# Side-chain requirements of a minibinder to a Campylobacter DUF4375 protein

The target was a DUF4375 domain-containing protein from Campylobacter.

Target sequence: MTDLKIEKNFLPWIYYWIKEASDIKQQKMHWLNEDNIDGGVSSYVELMCSLFDDLNFDDFVENTVSTLGFSDELINSLHDFRDELRNYIAEDDNDDEAIIKDPNWQIVVKKAQNVIVTWNKYKQVSKNNQNLQ

Starting binder sequence: MRFYKKYSFGFSSSETRVFKKILGTLRRISRSFPIKNQLKRFPLYQRYKDRAAKLLYLFRKNGGSLSRFFSVLEYILREFRKKLKELQ

Backbone model:
Amino acid sequence: MTDLKIEKNFLPWIYYWIKEASDIKQQKMHWLNEDNIDGGVSSYVELMCSLFDDLNFDDFVENTVSTLGFSDELINSLHDFRDELRNYIAEDDNDDEAIIKDPNWQIVVKKAQNVIVTWNKYKQVSKNNQNLQ
Amino acid sequence: MRFYKKYSFGFSSSETRVFKKILGTLRRISRSFPIKNQLKRFPLYQRYKDRAAKLLYLFRKNGGSLSRFFSVLEYILREFRKKLKELQ
Repeated sequence: MTDLKIEKNFLPWIYYWIKEASDIKQQKMHWLNEDNIDGGVSSYVELMCSLFDDLNFDDFVENTVSTLGFSDELINSLHDFRDELRNYIAEDDNDDEAIIKDPNWQIVVKKAQNVIVTWNKYKQVSKNNQNLQ
Repeated sequence: MRFYKKYSFGFSSSETRVFKKILGTLRRISRSFPIKNQLKRFPLYQRYKDRAAKLLYLFRKNGGSLSRFFSVLEYILREFRKKLKELQ
């Protein structure tokens, strides 16, 4: 119970890392230091460790997400993305440029984009319901 | 608070490479400790990421000696190990 409450408090960080996975331009900026306008520094390893080591993303997808009132569409997109991300095999974990150029990584990116689109759609529906349309 | 960016804003390509190597070292250290509650690890890592960025920022800004830089870095890495051990 205590761990579940802590995981809910980290929800914005889970969204942040999925957003980074969804955005090749942001990856180039943060992983390769290309046109870096915000000072962010990250990598493939940072993304993977942040989600799976720091934020317990497997447990979030398998257990926590069902308690948050998310739509079935959003939950399914999260499962799809997590599975694709877990199955991705980088030839060299430290070669961020090669990962970004890898067609198999682009599949992961597309799944992340679907999560972000679906999550933003869910948030808009929740906002409209509160406004008594 | 995840605001290392106030220190890393404007890093050169070489400073970015050094910072990424320090982050890689912090990750290797972190993974060497079997911590059951991974959510306690998250704020600790963020704190030491911030400290690493600050070290590199101050070294660039003040033109410090390499000896002083590595001495402070060694202290940061030792303190990080100590804090991780306390979480076990």

All structures and binding outcomes described here are computed predictions, and none was checked by experiment.

## Helix 1 and the middle of helix 2

The first candidate changed Phe3 to Leu in the binder's helix 1, and predicted binding was essentially unchanged. Neither side chain kept steady contact with the target. The starting design remained the template, the best design so far and the basis for the next mutation.

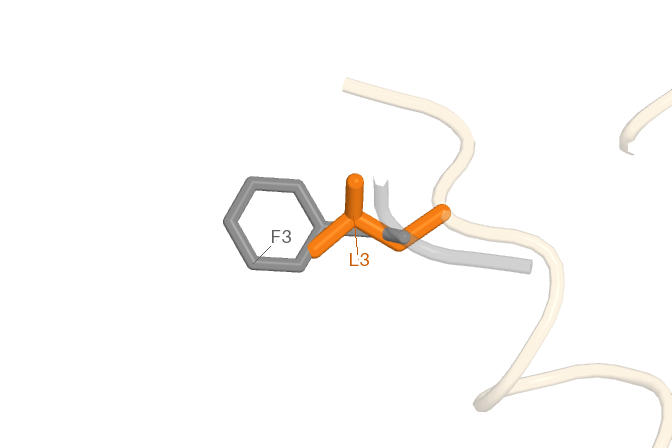
Phe3 to Leu, with the old side chain in gray and the new in orange; target residues, blue in the close-ups, are too distant to appear here. These views use one predicted model apiece and draw its polar contacts as dashes; the text goes by what most predictions agree on, which may be fewer bonds.

Mutating Arg27 to Gly in helix 2 was predicted to weaken binding severely. The arginine had formed salt bridges with the target's Glu46 and Asp54, hydrogen-bonded to Ser50 and lain against Cys49. Glycine offers no side chain for these interactions and also tends to destabilize helices. The candidate could not be placed on the target with confidence.

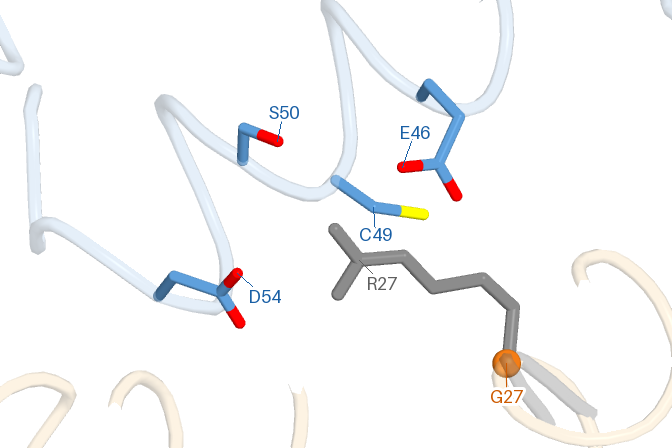
Arg27 to Gly, overlaid on the template's pose, with target Glu46, Cys49, Ser50 and Asp54.

## Helix 3 and its neighbours on helix 2

Tyr45 to Trp, in helix 3, came out behind in the prediction. Like tyrosine, tryptophan hydrogen-bonded to and rested against the target's Glu46. Elsewhere, binder Lys5 gained packing against target Asp38, while binder Gln38 and Phe42 lost theirs against Asp53 and Phe10, respectively. The larger ring may have disturbed the seating of the helix.

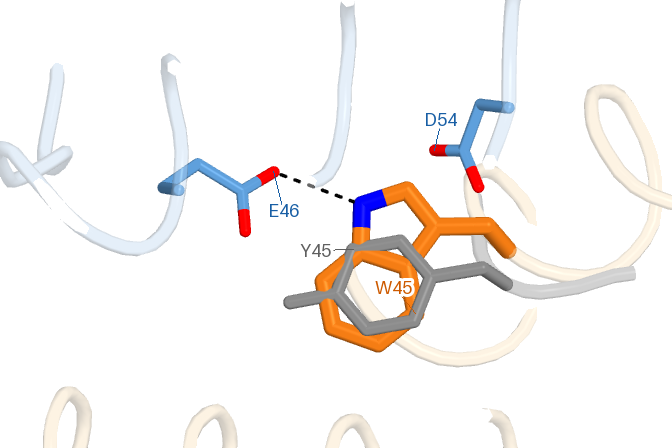
Tyr45 to Trp, with target Glu46 and Asp54.

Changing Gln38 to Arg, also in helix 3, was predicted to be harmless, though no improvement. Glutamine had leaned on the target's Asp53, whereas arginine only grazed Asp54 and Asn56. Despite the nearby acids, the added positive charge found no salt bridge, and the template kept its glutamine.

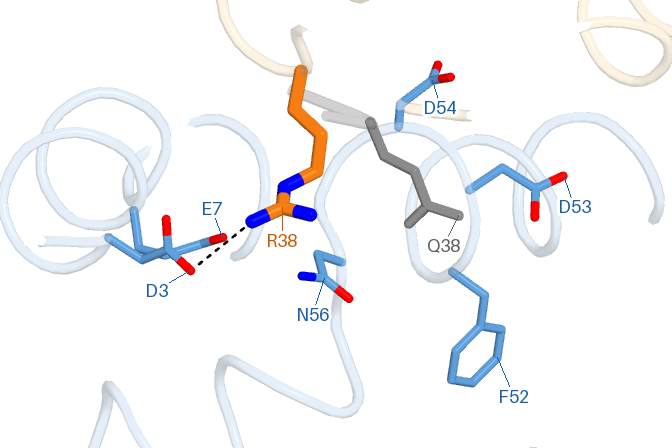
Gln38 to Arg, with target residues including Phe52, Asp53, Asp54 and Asn56.

For Gln46 to Arg in the same helix, the predicted effect was strongly negative. The binder's glutamine had only brushed target Asp54, yet the candidate had no reliable bound structure. So faint a contact does not explain the loss, although arginine may have been too large for the space.

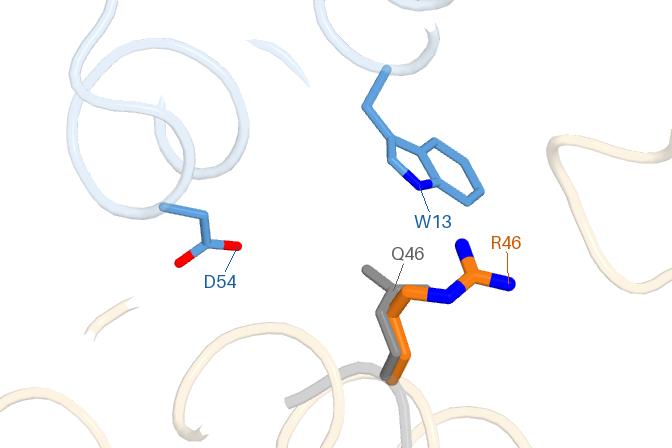
Gln46 to Arg, with target Trp13 and Asp54.

With Phe19 to Leu in helix 2, predicted binding was reduced. Both residues touched the target's Val41, but the smaller leucine probably covered it less well. The binder's N-terminus also rearranged: Met1 and Phe3 met target Trp13 in place of Arg2, and Met1 reached Pro12. Binder Gln38 lost its packing on Asp53.

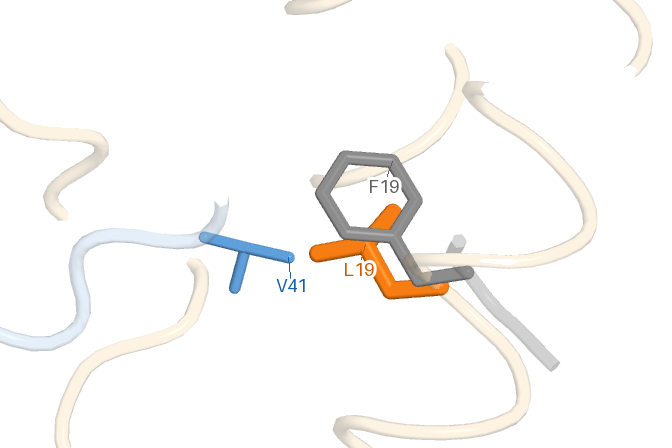
Phe19 to Leu, with target Val41.

Phe42 to Asp, in helix 3, was predicted to be very harmful. The ring had nestled among the target's Phe10, Trp13, Leu55 and Asp54. Aspartate would put a negative charge into this largely hydrophobic site, beside another acid, which plausibly explains why no dependable complex emerged.

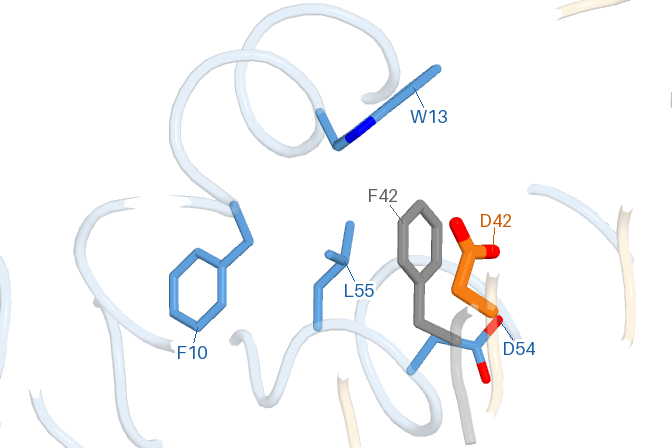
Phe42 to Asp, with target Phe10, Trp13, Asp54 and Leu55.

Arg27 to Asn came out far behind in the prediction. Asparagine can form hydrogen bonds, but it is short and neutral and could not reproduce the salt bridges to target Glu46 and Asp54. The binder's position was left uncertain, suggesting that polarity alone was insufficient.

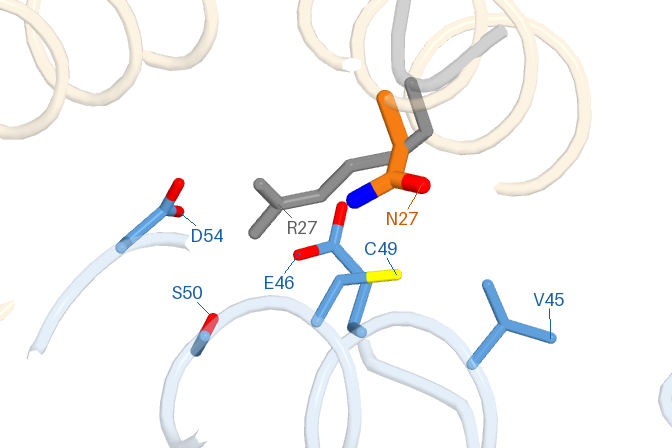
Arg27 to Asn, with target Val45, Glu46, Cys49, Ser50 and Asp54.

## Helix 1 and the following loop

Ser12 to Lys, in the loop before helix 2, left predicted binding about the same. Either residue made only glancing contact with the target's Asn33. Binder Ser13 gained a hydrogen bond to Asn33, and Met1 and Arg27 gained packing against target Trp13 and Glu46, while Gln38 lost it against Asp53. These shifts brought no net benefit, and the mutation was not retained.

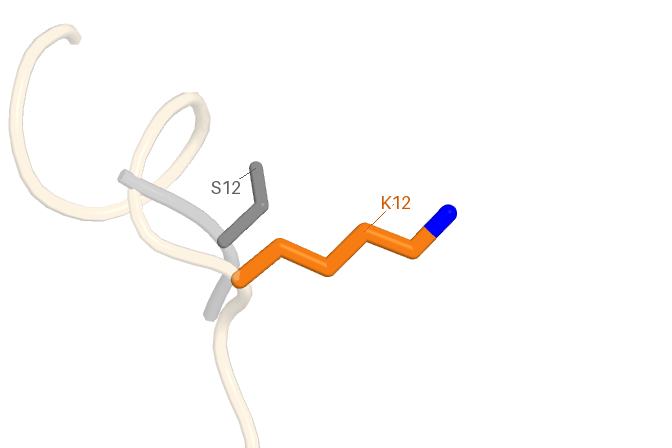
Ser12 to Lys, with no target residue near enough to be drawn.

The predicted effect of Tyr4 to Lys in helix 1 was negative. Tyrosine had lain across the target's Gly40 and Val41 and hydrogen-bonded to the Val41 backbone, whereas lysine found no lasting partner. Binder Lys5 also lost its Asp38 salt bridge and Gly40 contact, and Arg2 left Trp13. The ring therefore seemed to hold this end of the binder against the target's loop.

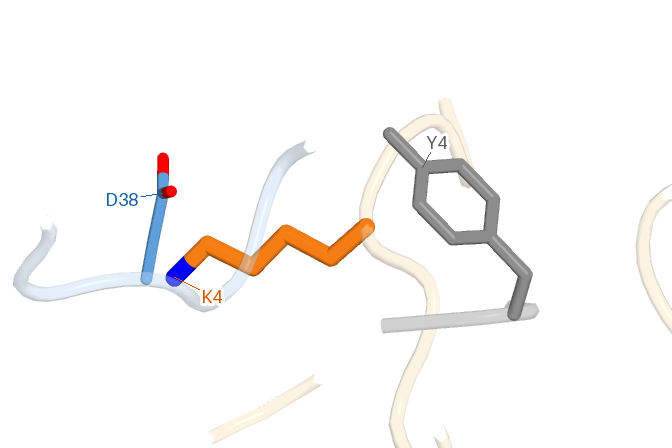
Tyr4 to Lys, with the old binder overlaid on the new pose and target Asp38 shown.

## Around the target's Glu46, Asp53 and Asp54

Replacing Tyr45 with Phe was predicted to weaken binding. The ring still rested on target Glu46, but without the hydroxyl its hydrogen bond was gone. Since tryptophan had kept that bond and still fallen behind, the site appeared to favor both a donor and the dimensions of tyrosine.

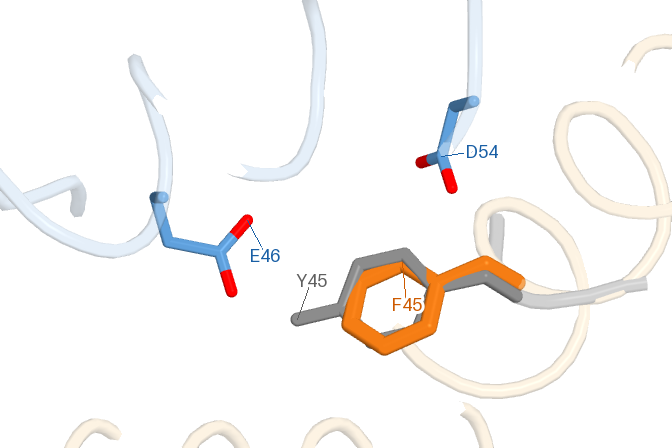
Tyr45 to Phe, with target Glu46 and Asp54.

Lys49 to Glu, in helix 3, sharply reduced predicted binding. Lysine had formed a salt bridge with the target's Glu46. Reversing the charge presumably turned attraction into repulsion, and no trustworthy binding arrangement was found.

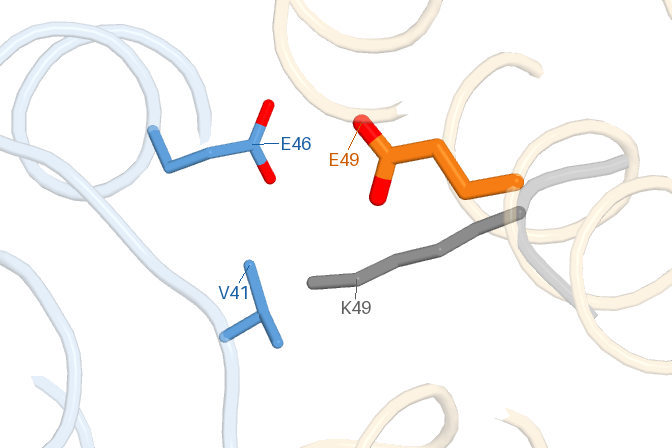
Lys49 to Glu, overlaid on the template's pose, with target Val41 and Glu46.

Arg31 to Met, in helix 2, had a large negative predicted effect. Methionine retains much of arginine's length and flexibility but cannot make its salt bridge to target Asp53. The complex could no longer be modelled reliably, which pointed to the charged tip as the important part.

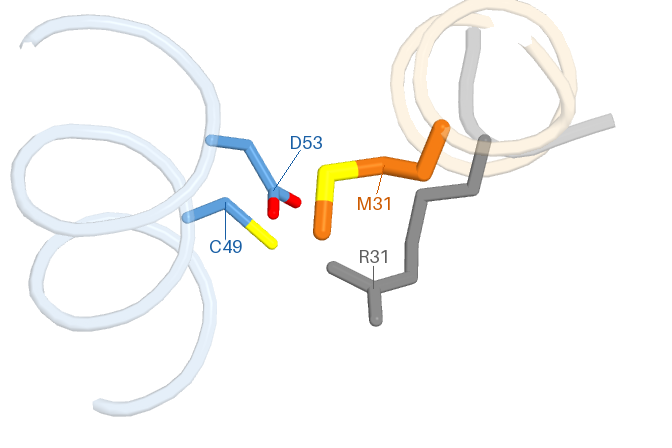
Arg31 to Met, overlaid on the template's pose, with target Cys49 and Asp53.

Arg27 to Leu was predicted to be highly harmful. Leucine suits a helix and might have covered target Cys49, but it offers nothing to the polar groups of Glu46, Ser50 and Asp54. Its failure to yield a well-defined complex suggested that the glycine result reflected more than helix destabilization.

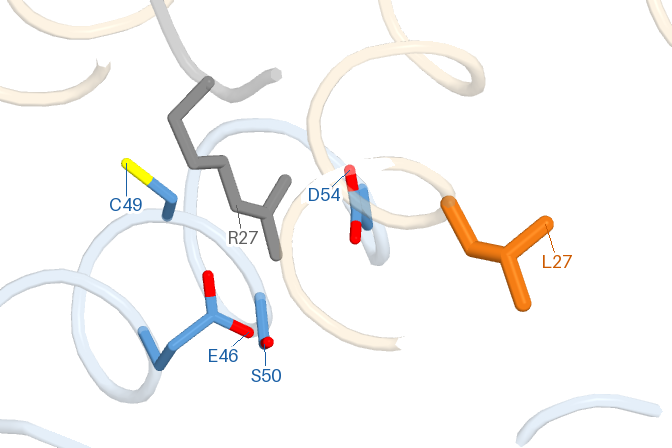
Arg27 to Leu, overlaid on the template's pose, with target Glu46, Cys49, Ser50 and Asp54.

## Helix 2 and the start of helix 3

Ser13 to Asn, at the start of helix 2, improved predicted binding. Serine had only skimmed the target's Asn33, while the longer asparagine formed a hydrogen bond with it. Binder Met1 also gained contact with Trp13, and Gln38 lost packing on Asp53. The amide's reach probably helped, although a similar bond in the Ser12 to Lys candidate had brought no net gain. This candidate became the template.

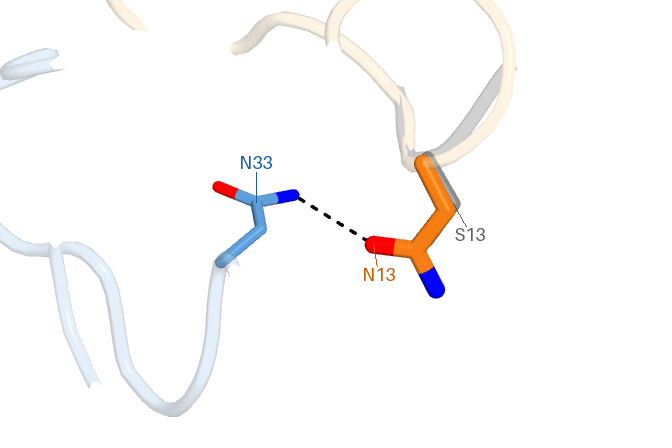
Ser13 to Asn, with target Asn33.

On the new template, Arg27 to Ile was predicted to weaken binding greatly. Isoleucine could supply neither the salt bridges to target Glu46 and Asp54 nor the hydrogen bond to Ser50, and the binder again had no convincing placement. Small, polar and hydrophobic replacements had all fared alike, implying a need for a long, positively charged side chain.

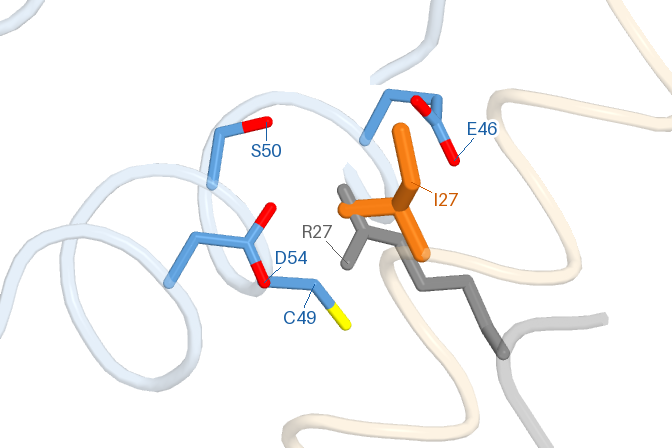
Arg27 to Ile, overlaid on the template's pose, with target Glu46, Cys49, Ser50 and Asp54.

Gln38 to Val came out well behind in the prediction, by a large margin. In this template, glutamine made only light contact with target Phe52, Asp53, Asp54 and Asn56. Valine pressed against Asp54, the binder shifted, and its Tyr4 lost contact with Gly40. Given the earlier tolerance of arginine, this polar edge may suit long, flexible side chains better than a short, branched, hydrophobic one.

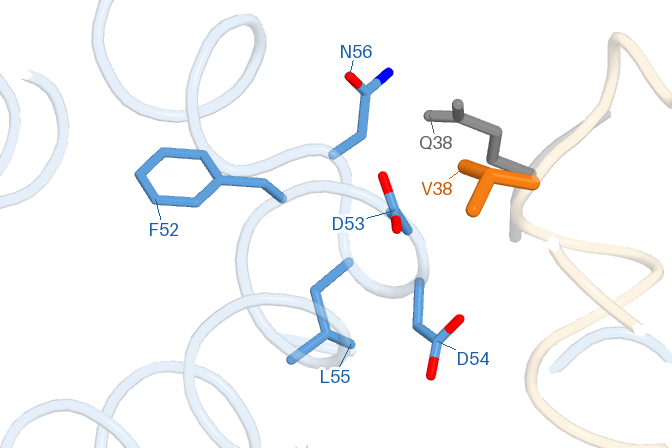
Gln38 to Val, with target Phe52, Asp53, Asp54, Leu55 and Asn56.

Thr16 to Phe, in helix 2, was predicted to strengthen binding. Threonine had touched only the target's Asn33 and Val41. Phenylalanine kept those contacts and extended to His30, Trp31 and Leu32, apparently filling space that the smaller residue had left open. Binder Met1 and Leu39 lost contact with target Trp13 and Ile6, respectively, but the candidate became the template.

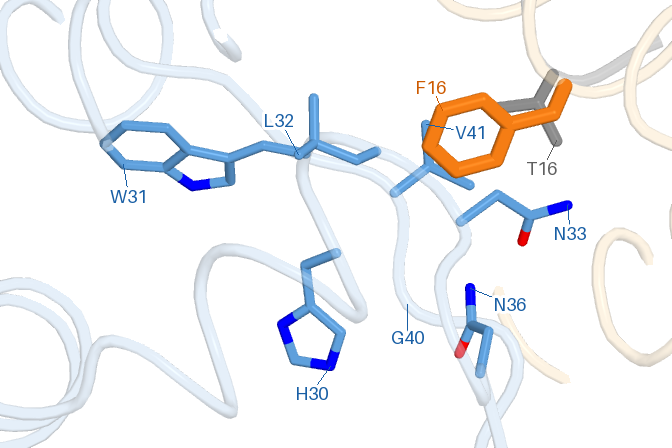
Thr16 to Phe, with target residues including His30, Trp31, Leu32, Asn33 and Val41.

## The interface as a whole

The best design carried Ser13 to Asn and Thr16 to Phe. It came out far ahead of the starting design in the prediction, with a confidently modelled interface.

Final binder sequence: MRFYKKYSFGFSNSEFRVFKKILGTLRRISRSFPIKNQLKRFPLYQRYKDRAAKLLYLFRKNGGSLSRFFSVLEYILREFRKKLKELQ

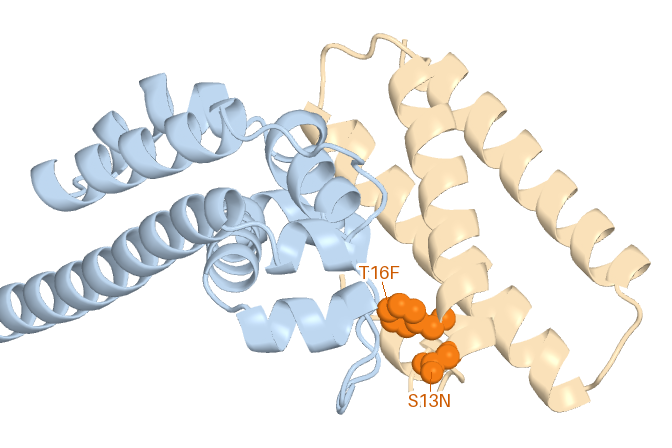
The final complex, with the target in pale blue, the binder in pale orange and the mutated side chains Asn13 and Phe16 as orange spheres.

The predictions favored positive charge opposite the target's acidic helix: binder Arg27 between Glu46 and Asp54, Arg31 against Asp53, and Lys49 against Glu46. They also favored aromatic residues, with binder Phe42 in the hydrophobic site around Trp13 and Leu55, Tyr45 hydrogen-bonding to Glu46, and Tyr4, Phe16 and Phe19 gathered around Val41. Binder Phe16 additionally covered the target from His30 to Asn33, where Asn13 supplied a hydrogen bond. Binder Lys5 and Lys20 formed salt bridges with target Asp38 and Asp96, but were never varied.

Binder positions 3 and 12 tolerated the mutations tried. The predictions argued against neutralizing positions 27 or 31, placing acids at 42 or 49, replacing the rings at 4, 19 or 45, or putting valine at 38. Nor did they favor adding positive charge indiscriminately, since arginine brought nothing at 38 and was very costly at 46. Basic side chains were favored where they could pair with a particular target acid, and aromatic ones where a ring could lie snugly against the surface.